Student: The target here is PhnG, a protein of the phosphonate C-P lyase system, from Paenibacillus sp. SYP-B3998. The sequence used may be only one domain of it.
Target sequence: MNMRERTEIAATVPESIWGSWKQRIEALGTIEVIHPASMGLVMMKAEESVAKEVFHVGEILTTDATLTLDGVLGYGIVMGNHPDKAFTFALLDALYHSTDKKWIITKQGIDAELMRQAEEQKQQKQRHYQLIKRTMVNFEVMDAE
The binder is a 63-residue minibinder.
Starting design: HIEVVEIVFKFDGSSITVIKRRKDRKFPKRYIEQFILFALNYFKQNGIDLEKLKEITYEVREL

Modelled complex:
Amino acid sequence: MNMRERTEIAATVPESIWGSWKQRIEALGTIEVIHPASMGLVMMKAEESVAKEVFHVGEILTTDATLTLDGVLGYGIVMGNHPDKAFTFALLDALYHSTDKKWIITKQGIDAELMRQAEEQKQQKQRHYQLIKRTMVNFEVMDAE
Amino acid sequence: HIEVVEIVFKFDGSSITVIKRRKDRKFPKRYIEQFILFALNYFKQNGIDLEKLKEITYEVREL
């Protein structure tokens, strides 16, 4: 699982999955907060292809945090006012940039959890789509998890 | 005191540019990468076709 895939899945999972992982990381490494979670602003702009004009699409409040794990820097940036989520993303960023072999099992466990969560979300979307369909549509019944 | 980042994209999803507006001349590459990942996640959640994305850039503009 690459960094892009991990970040995409992590953005959609419940924050509650991270508590036990944070405790396990703290047992093996040292977390130091460099910049506490703080609010920021992302201005989304789009370039219109016909006139080549750039226009304002919207403004997104963000929370970002910076920390180290055993001296390895991690940065977390998330949508909304979510300081815990920003710290979680910063911790994941630091963890997956670490080359210390003590993290191999931890990284494997997190990757497995994220893959399981992604599969569950895919199956929930499939079931929701099937429930919206009407007559004349054969349902492909997937086993419940 | 609030940090402002601009993300400019083309509607066809072919490019994303991240613009940090500060007097600071440098941002660590890994910090910029996190804003790129943020932008990609935003597009995914809003149904923008990321498969057409061919160009990702960043720049820093002084205020």
How does it sit on the target?

Tutor: It makes two kinds of contact. Strand 1 of the binder runs along a target strand, with the backbones of E3, V5, I7 and F9 hydrogen-bonding to the target's L41, M43, K45 and E47. Helix 1 covers a greasy patch: the binder's F38 lies among the target's V42, I60, T62, I77, V78 and M79. Near one end of that helix, the binder's R30 meets the target's L73, Y75, D93 and H97; near the other, K44 rests on the target's E8. All structures and binding outcomes discussed here come from a structure prediction model, not from experiments.

Student: Take R21K and F35L together. Could they weaken the interaction with the target?

Tutor: Unlikely; the pair is predicted to strengthen it, so both mutations enter the template. F35, on helix 1, packs on the target's V42 and I77, and L35 keeps only I77. On strand 2, R21 sits near the target's K45, while K21 makes no steady contact. Less crowding of two positive charges may help, but the mutations aren't separated. Nearby, the binder's Y31 also reaches I77.

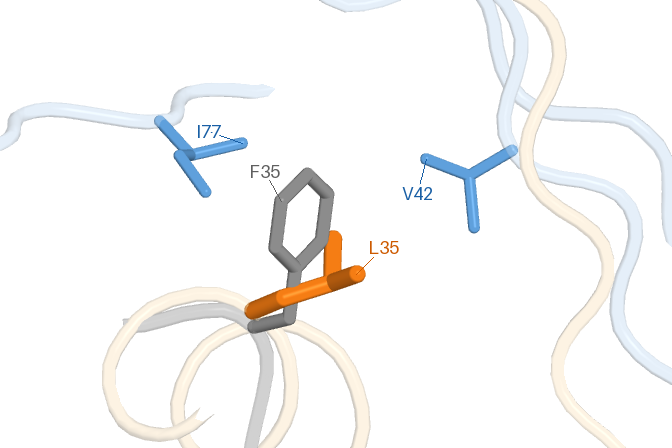
F35L beside the target's V42 and I77, with the old side chain gray, the new one orange and the target's residues blue. These views use one predicted model apiece and draw its polar contacts as dashes; the text counts only contacts that most of the models share.

Student: I'm worried F9M with N41F might wreck binding. Should I be?

Tutor: Somewhat: binding is predicted to worsen, though not collapse, and the template stays. F9M, on strand 1, keeps its backbone hydrogen bonds with the target's K45 and E47. On helix 1, N41 packs on the target's E8, and F41 touches both E8 and A11. That looks like a gain, so the contacts don't explain the loss.

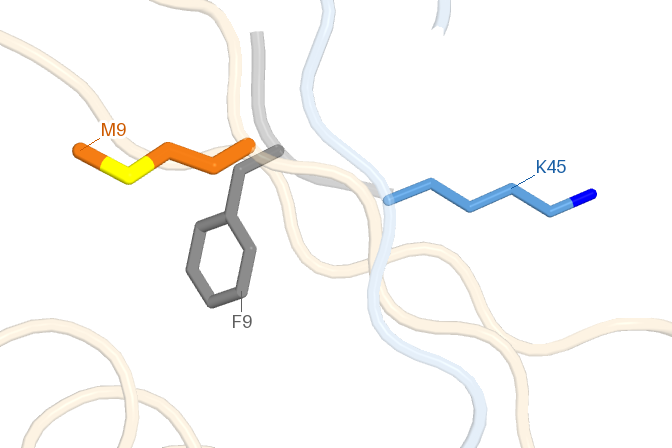
F9M on strand 1, near the target's K45.

Student: Would the variant with H1Q and F9M bind the target less well than the template?

Tutor: No, about as well, by prediction, so the template is unchanged. Residue 1, at the loose end of the chain, only grazes the target's M39 either way. M9 again keeps the backbone bonds to K45 and E47, which don't depend on the side chain. Since F9M is tolerated here, N41F becomes the likelier culprit in the previous design.

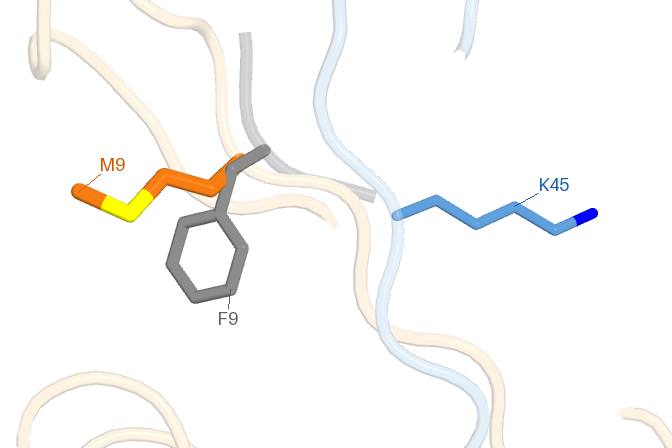
F9M seen again in the design with H1Q, near the target's K45.

Student: Now four at once: I7K, V8L, K10E and D12R. Is this variant a weaker or stronger partner for the target?

Tutor: Much weaker, it appears from the prediction, and the template stands. In the template, I7 packs on the target's V42 and its backbone bonds with M43 and K45; V8 packs on K45, K10 lies on E47, and D12 is close to S49. The model finds no reliable placement for the variant, so there are no new contacts to compare. Lysine's charge probably suits the greasy V42 poorly, but four mutations share the blame.

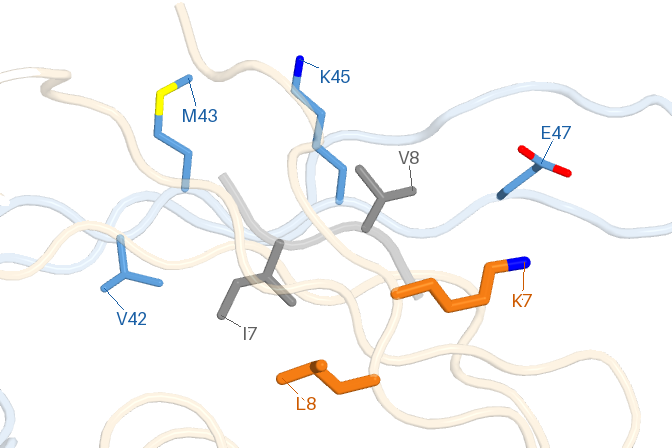
I7K and V8L, with the variant laid onto the earlier design's pose, near the target's V42, M43, K45 and E47.

Student: Does Y31H plus F38Y cost us anything in binding to the target?

Tutor: Yes, a large loss is predicted, and neither mutation is kept. Both sit on helix 1. Y31 packs on the target's Y75 and I77, while F38 is buried among V42, M44, I60, T62, I77, V78 and M79. The variant has no dependable pose. Tyrosine's added hydroxyl is probably unwelcome in such greasy surroundings, though Y31H may contribute.

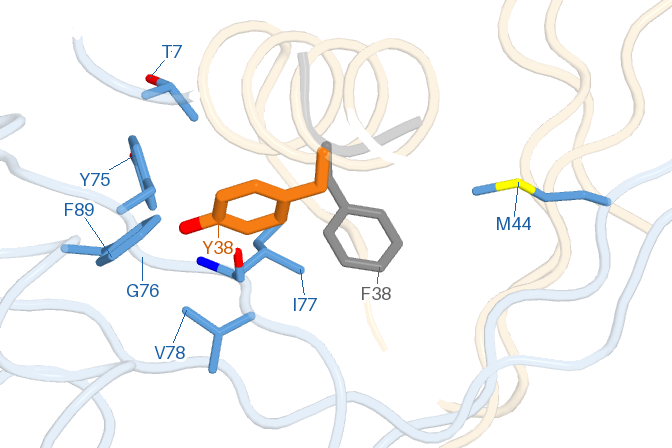
F38Y, with the variant laid onto the earlier design's pose, near target residues including M44, Y75, I77 and V78.

Student: Does F9Q with N41Y do anything to binding at all?

Tutor: Yes, it's predicted to weaken it greatly, so the template holds. F9 contributes backbone bonds to the target's K45 and E47, and N41 packs on E8. Again the variant can't be placed with confidence. Bulk at 41 is a suspect, since N41F also came with a loss, but F9Q hasn't been tested apart from it.

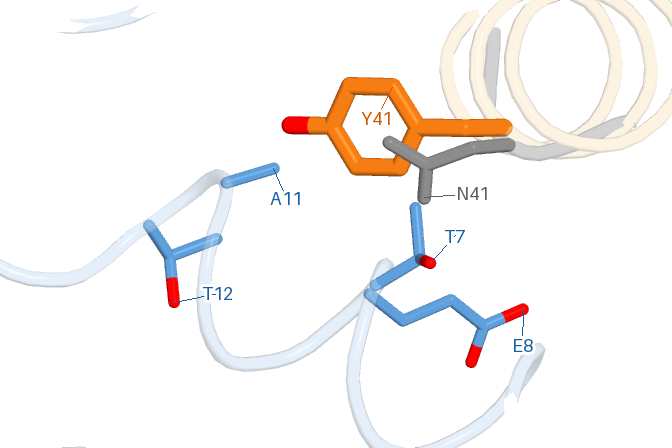
N41Y on helix 1, near the target's T7, E8, A11 and T12.

Student: Could V8T and L50F weaken the interaction with the target?

Tutor: Unlikely; it's predicted to stay similar, and the template doesn't change. V8, on strand 1, packs on the target's K45, and T8 does the same. Valine and threonine are close in size, which probably explains the tolerance. In a loop, L50 hardly meets the target's R4, whereas F50 forms a backbone hydrogen bond to it, with no visible benefit.

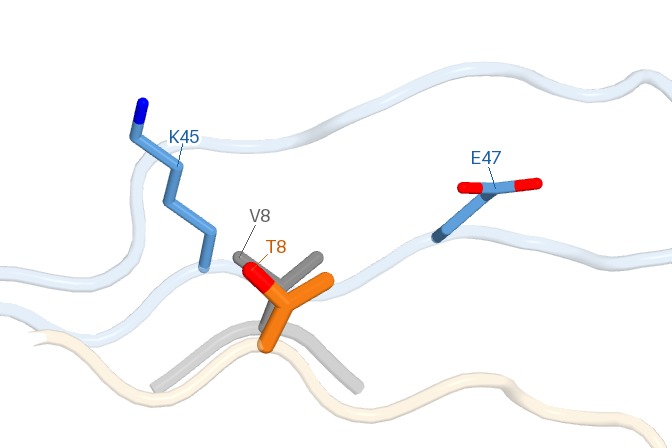
V8T on strand 1, near the target's K45 and E47.

Student: I'm worried L35R and Y42Q might wreck binding. Should I be?

Tutor: No, together they're predicted to enhance it greatly, and both join the template. R35 still packs on the target's I77, and adds a hydrogen bond to T62 and a salt bridge with D64. Q42 keeps M79 but gives up M44 and I60. The binder also shifts: strand 1 loses contacts at I2, E3 and V4, while strand 2 gains backbone bonds from S15 to E47 and from T17 to K45. The new charge pair may help, but with so much moving at once it can't take the credit.

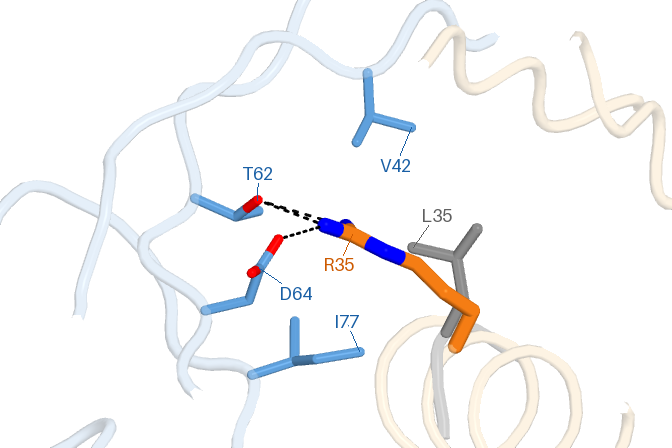
L35R on helix 1, near the target's V42, T62, D64 and I77.

Student: Would the variant with R22Y and Q42Y bind the target less well than the template?

Tutor: Yes, less well, by prediction, so R22 and Q42 stay. R22, on strand 2, has a salt bridge with the target's D64 that uncharged Y22 can't make. Y42 recovers packing on M44, I60 and M79, and K20 gains contacts with G40, L41 and V42. Against that, P28 leaves Y75 and R35 loses its bond to T62. The contacts don't settle which change matters most.

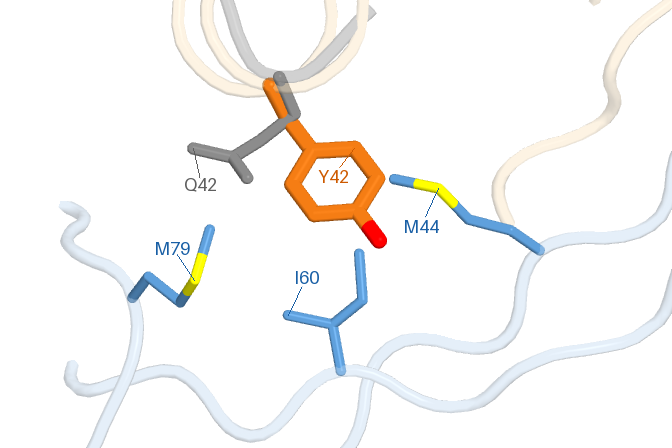
Q42Y on helix 1, near the target's M44, I60 and M79.

Student: Is the variant with R22K and F38P a weaker or stronger partner for the target?

Tutor: Far weaker, it appears from the prediction, and the template is kept. F38 packs on the target's T62, I77, V78 and M79; P38 holds none of them. K22 also loses the link to D64, and the whole binder settles differently. Proline tends to disrupt helices, and this one falls in the middle of helix 1, so it's a likely cause, though not an isolated one.

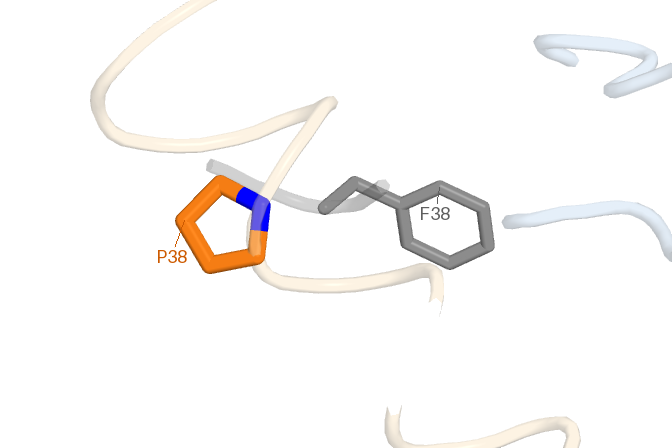
F38P, with the old binder laid onto the new pose; no target residue lies close enough to be drawn.

Student: Does the set S15E, K20V, E33L and L37F cost us anything in binding to the target?

Tutor: Yes, much of the binding is predicted to be lost, and none of the four is adopted. On strand 2, S15 gives up its backbone bond with the target's E47, and K20 its loose contacts around L41. On helix 1, E33 touches nothing before or after, while F37 adds M3 to L37's contact with R4. The binder slides partly back onto strand 1. A negative E15 near the negative E47 may be what unseats strand 2.

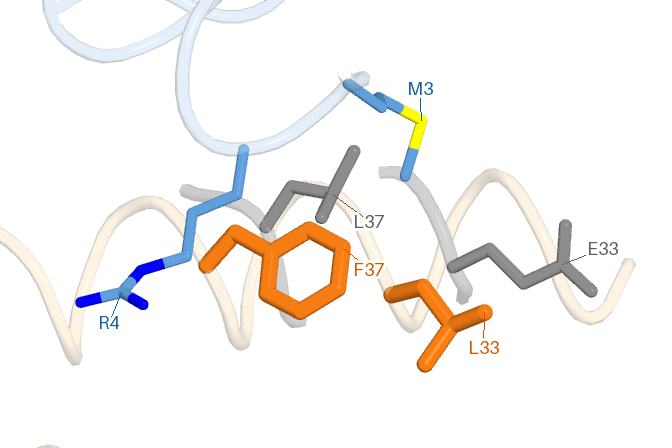
L37F and E33L on helix 1, near the target's M3 and R4.

Student: Does R30A with N41G do anything to binding at all?

Tutor: Yes, a severe weakening is predicted, so the template stays. R30 hydrogen-bonds to the backbone of the target's L73 and to H97, packs on Y75 and pairs with D93. N41 bonds to R4 and packs on E8. The variant has no trustworthy pose. Alanine is too small and uncharged to do arginine's job, which probably matters, but N41G changes too.

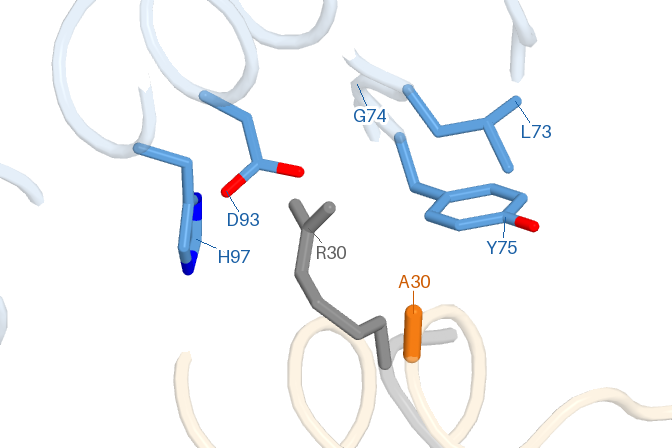
R30A on helix 1, near the target's L73, G74, Y75, D93 and H97.

Student: Could S14N, I16M, R30H and N41D weaken the interaction with the target?

Tutor: Yes, they likely weaken it, and by a lot, so the template is unchanged. The strand 2 mutations look mild: N14 keeps the backbone bond to the target's S49, and M16 still packs on A46. H30 stays near Y75, D93 and H97 but loses L73 and the salt bridge. N41 gives up R4, and D41 sits by E8, where two negative charges probably repel. Which change costs most is unresolved.

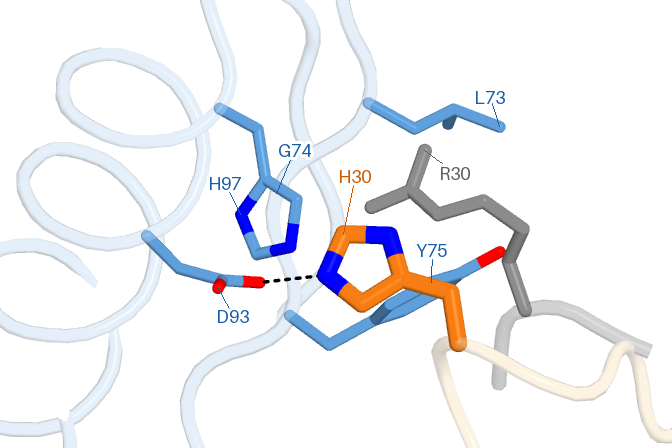
R30H on helix 1, near the target's L73, G74, Y75, D93 and H97.

Student: I'm worried G13E, S15A, R35E and Q42R might wreck binding. Should I be?

Tutor: No, they seem to leave predicted binding alone, and the template carries on as it was. E13, in a loop, loses G13's backbone bond with the target's S49, but A15 keeps the one with E47. E35 drops T62 and D64 while still packing on I77, and R42 packs on M44 and M79. K20 now pairs with D64, which may compensate. So the R35 salt bridge doesn't look essential.

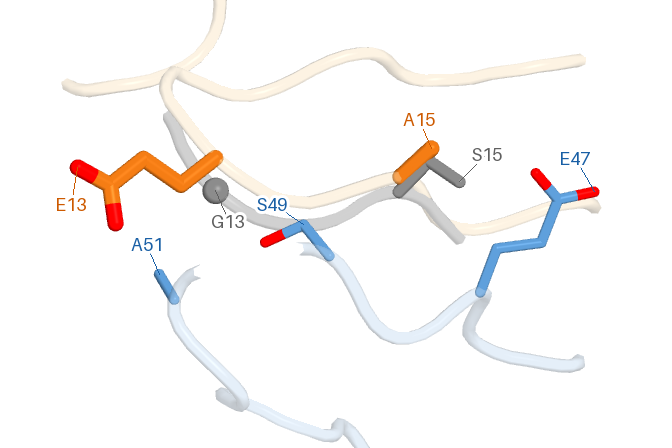
S15A and G13E, near the target's E47, S49 and A51.

Student: Would the variant with R25Y and N41S bind the target less well than the template?

Tutor: Yes, far less well, by prediction, and neither mutation is kept. R25, in the loop before helix 1, packs on the target's H35, and so does Y25. The clearer change is on the helix: N41 bonds to R4 and packs on E8, while S41 only brushes A11. Serine's shorter side chain may not reach, though R25Y can't be cleared.

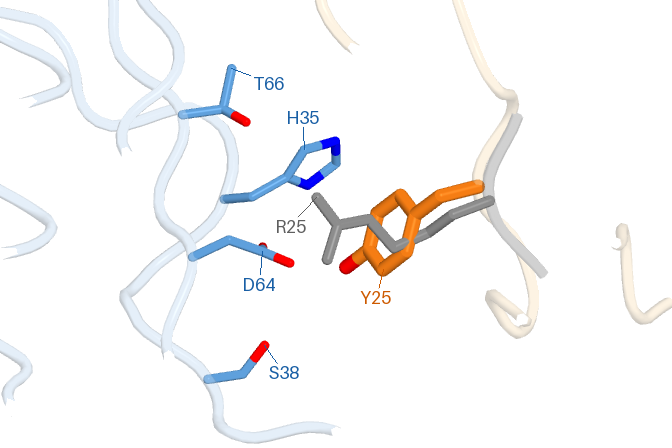
R25Y in the loop, near the target's H35, S38, D64 and T66.

Student: Is the variant with K20H and F38Q a weaker or stronger partner for the target?

Tutor: Much weaker, it appears from the prediction, so the template remains. F38 packs on the target's T62, I77, V78 and M79, and Q38 keeps only I77. H20 has no steady contact, the binder shifts, and R35 loses its salt bridge with D64. A polar glutamine is probably a poor fit for that greasy patch, with K20H as a possible accomplice.

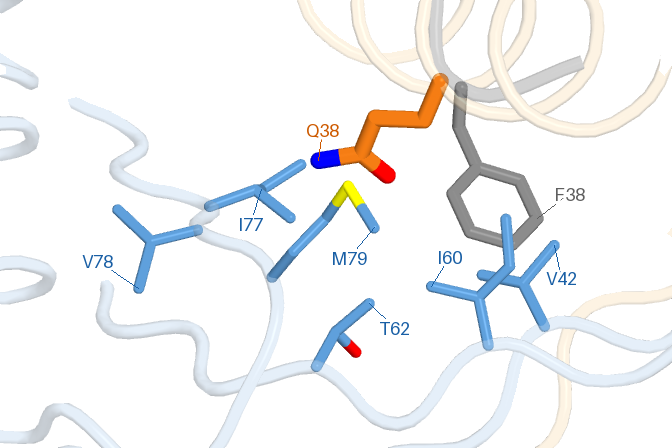
F38Q, with the old binder laid onto the new pose, near the target's V42, I60, T62, I77, V78 and M79.

Student: Does T17N plus K44E cost us anything in binding to the target?

Tutor: Yes, a heavy loss is predicted, and the template keeps T17 and K44. N17, on strand 2, retains both the packing and the backbone bond on the target's K45. On helix 1, K44 pairs with E8 but crowds R4; E44 reverses that, pairing with R4 and crowding E8. Swapping one clash for another hardly explains so large a drop.

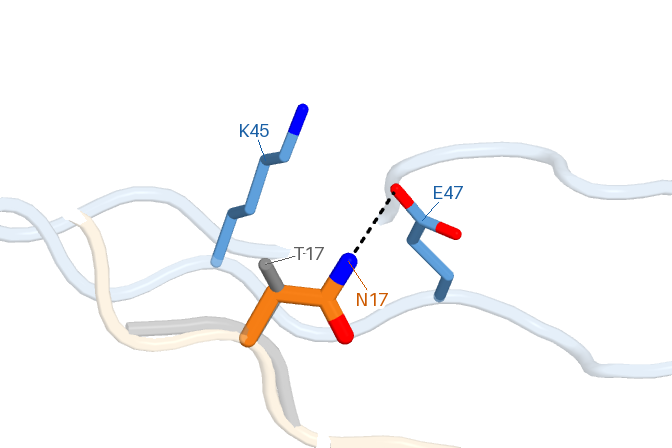
T17N, with the old binder laid onto the new pose, near the target's K45 and E47.

Student: Does the set H1M, R35L, Q42Y and R61K do anything to binding at all?

Tutor: Yes, it's predicted to strengthen it, and all four enter the template. Residues 1 and 61 have no steady contact before or after. L35 trades T62 and D64 for packing on the target's V42 and I77, and Y42 regains M44 and I60 alongside M79. Greasy side chains probably suit this patch. R22 loses its salt bridge with D64, yet the design still improves. Q42Y came with a loss beside R22Y, so context matters.

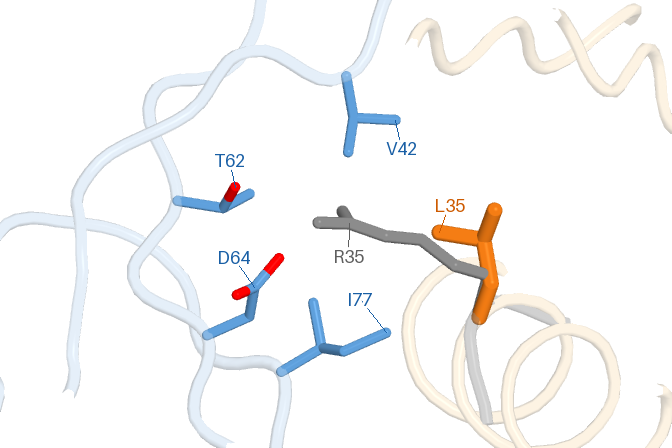
R35L on helix 1, near the target's V42, T62, D64 and I77.

Student: Could S14D and R25P weaken the interaction with the target?

Tutor: Yes, they likely weaken it, though not drastically, and the template stays. R25 now hydrogen-bonds to the target's H35 as well as packing on it, and P25 does neither. D14, on strand 2, stays loosely near S49 and V50. Proline's side chain can't hydrogen-bond, so losing H35 is the likelier cost, though S14D isn't ruled out.

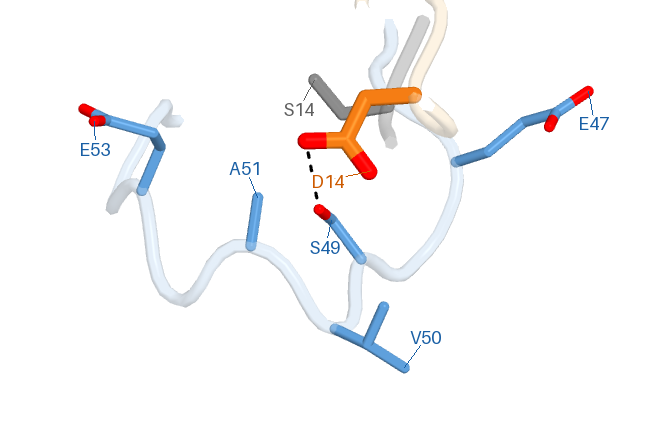
S14D on strand 2, near target residues including E47, S49 and V50.

Student: So which design comes out best overall?

Tutor: The current template, predicted to bind far better than the start. It differs from the start by H1M, R21K, F35L and R61K, since position 42 is back to tyrosine.
Final design: MIEVVEIVFKFDGSSITVIKKRKDRKFPKRYIEQLILFALNYFKQNGIDLEKLKEITYEVKEL

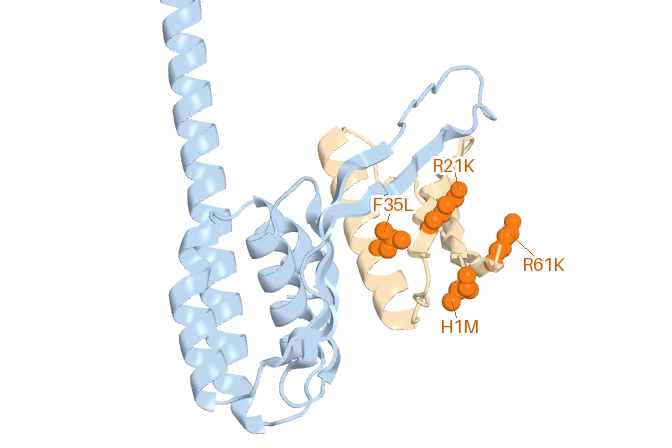
The whole final complex, with the target pale blue, the binder pale orange and the side chains that differ from the start as orange spheres.

Student: What does this target want from a binder, then?

Tutor: The predictions favor a strand paired with the target's edge at M43, K45 and E47, here through the backbones of I19, T17 and S15. At 15, alanine was tolerated in company, while glutamate came with a large loss. At 38 they favor phenylalanine in the greasy patch: tyrosine, proline and glutamine all sat in much weaker designs. At 30 they favor arginine, for L73, Y75, D93 and H97; alanine and histidine both came with large losses.

Asparagine looks best at 41, by R4 and E8. Every replacement came with a loss, though always alongside another mutation. Arginine at 25, by H35, and lysine at 44, by E8, also look worth keeping, on thinner evidence. Position 35 is forgiving: leucine is in the final design, but arginine and glutamate also worked in other settings. Tyrosine at 42 packs well on M44, I60 and M79, though it isn't strictly required. Above all, avoid polar groups or a helix breaker at 38, and negative charge beside E8 or E47.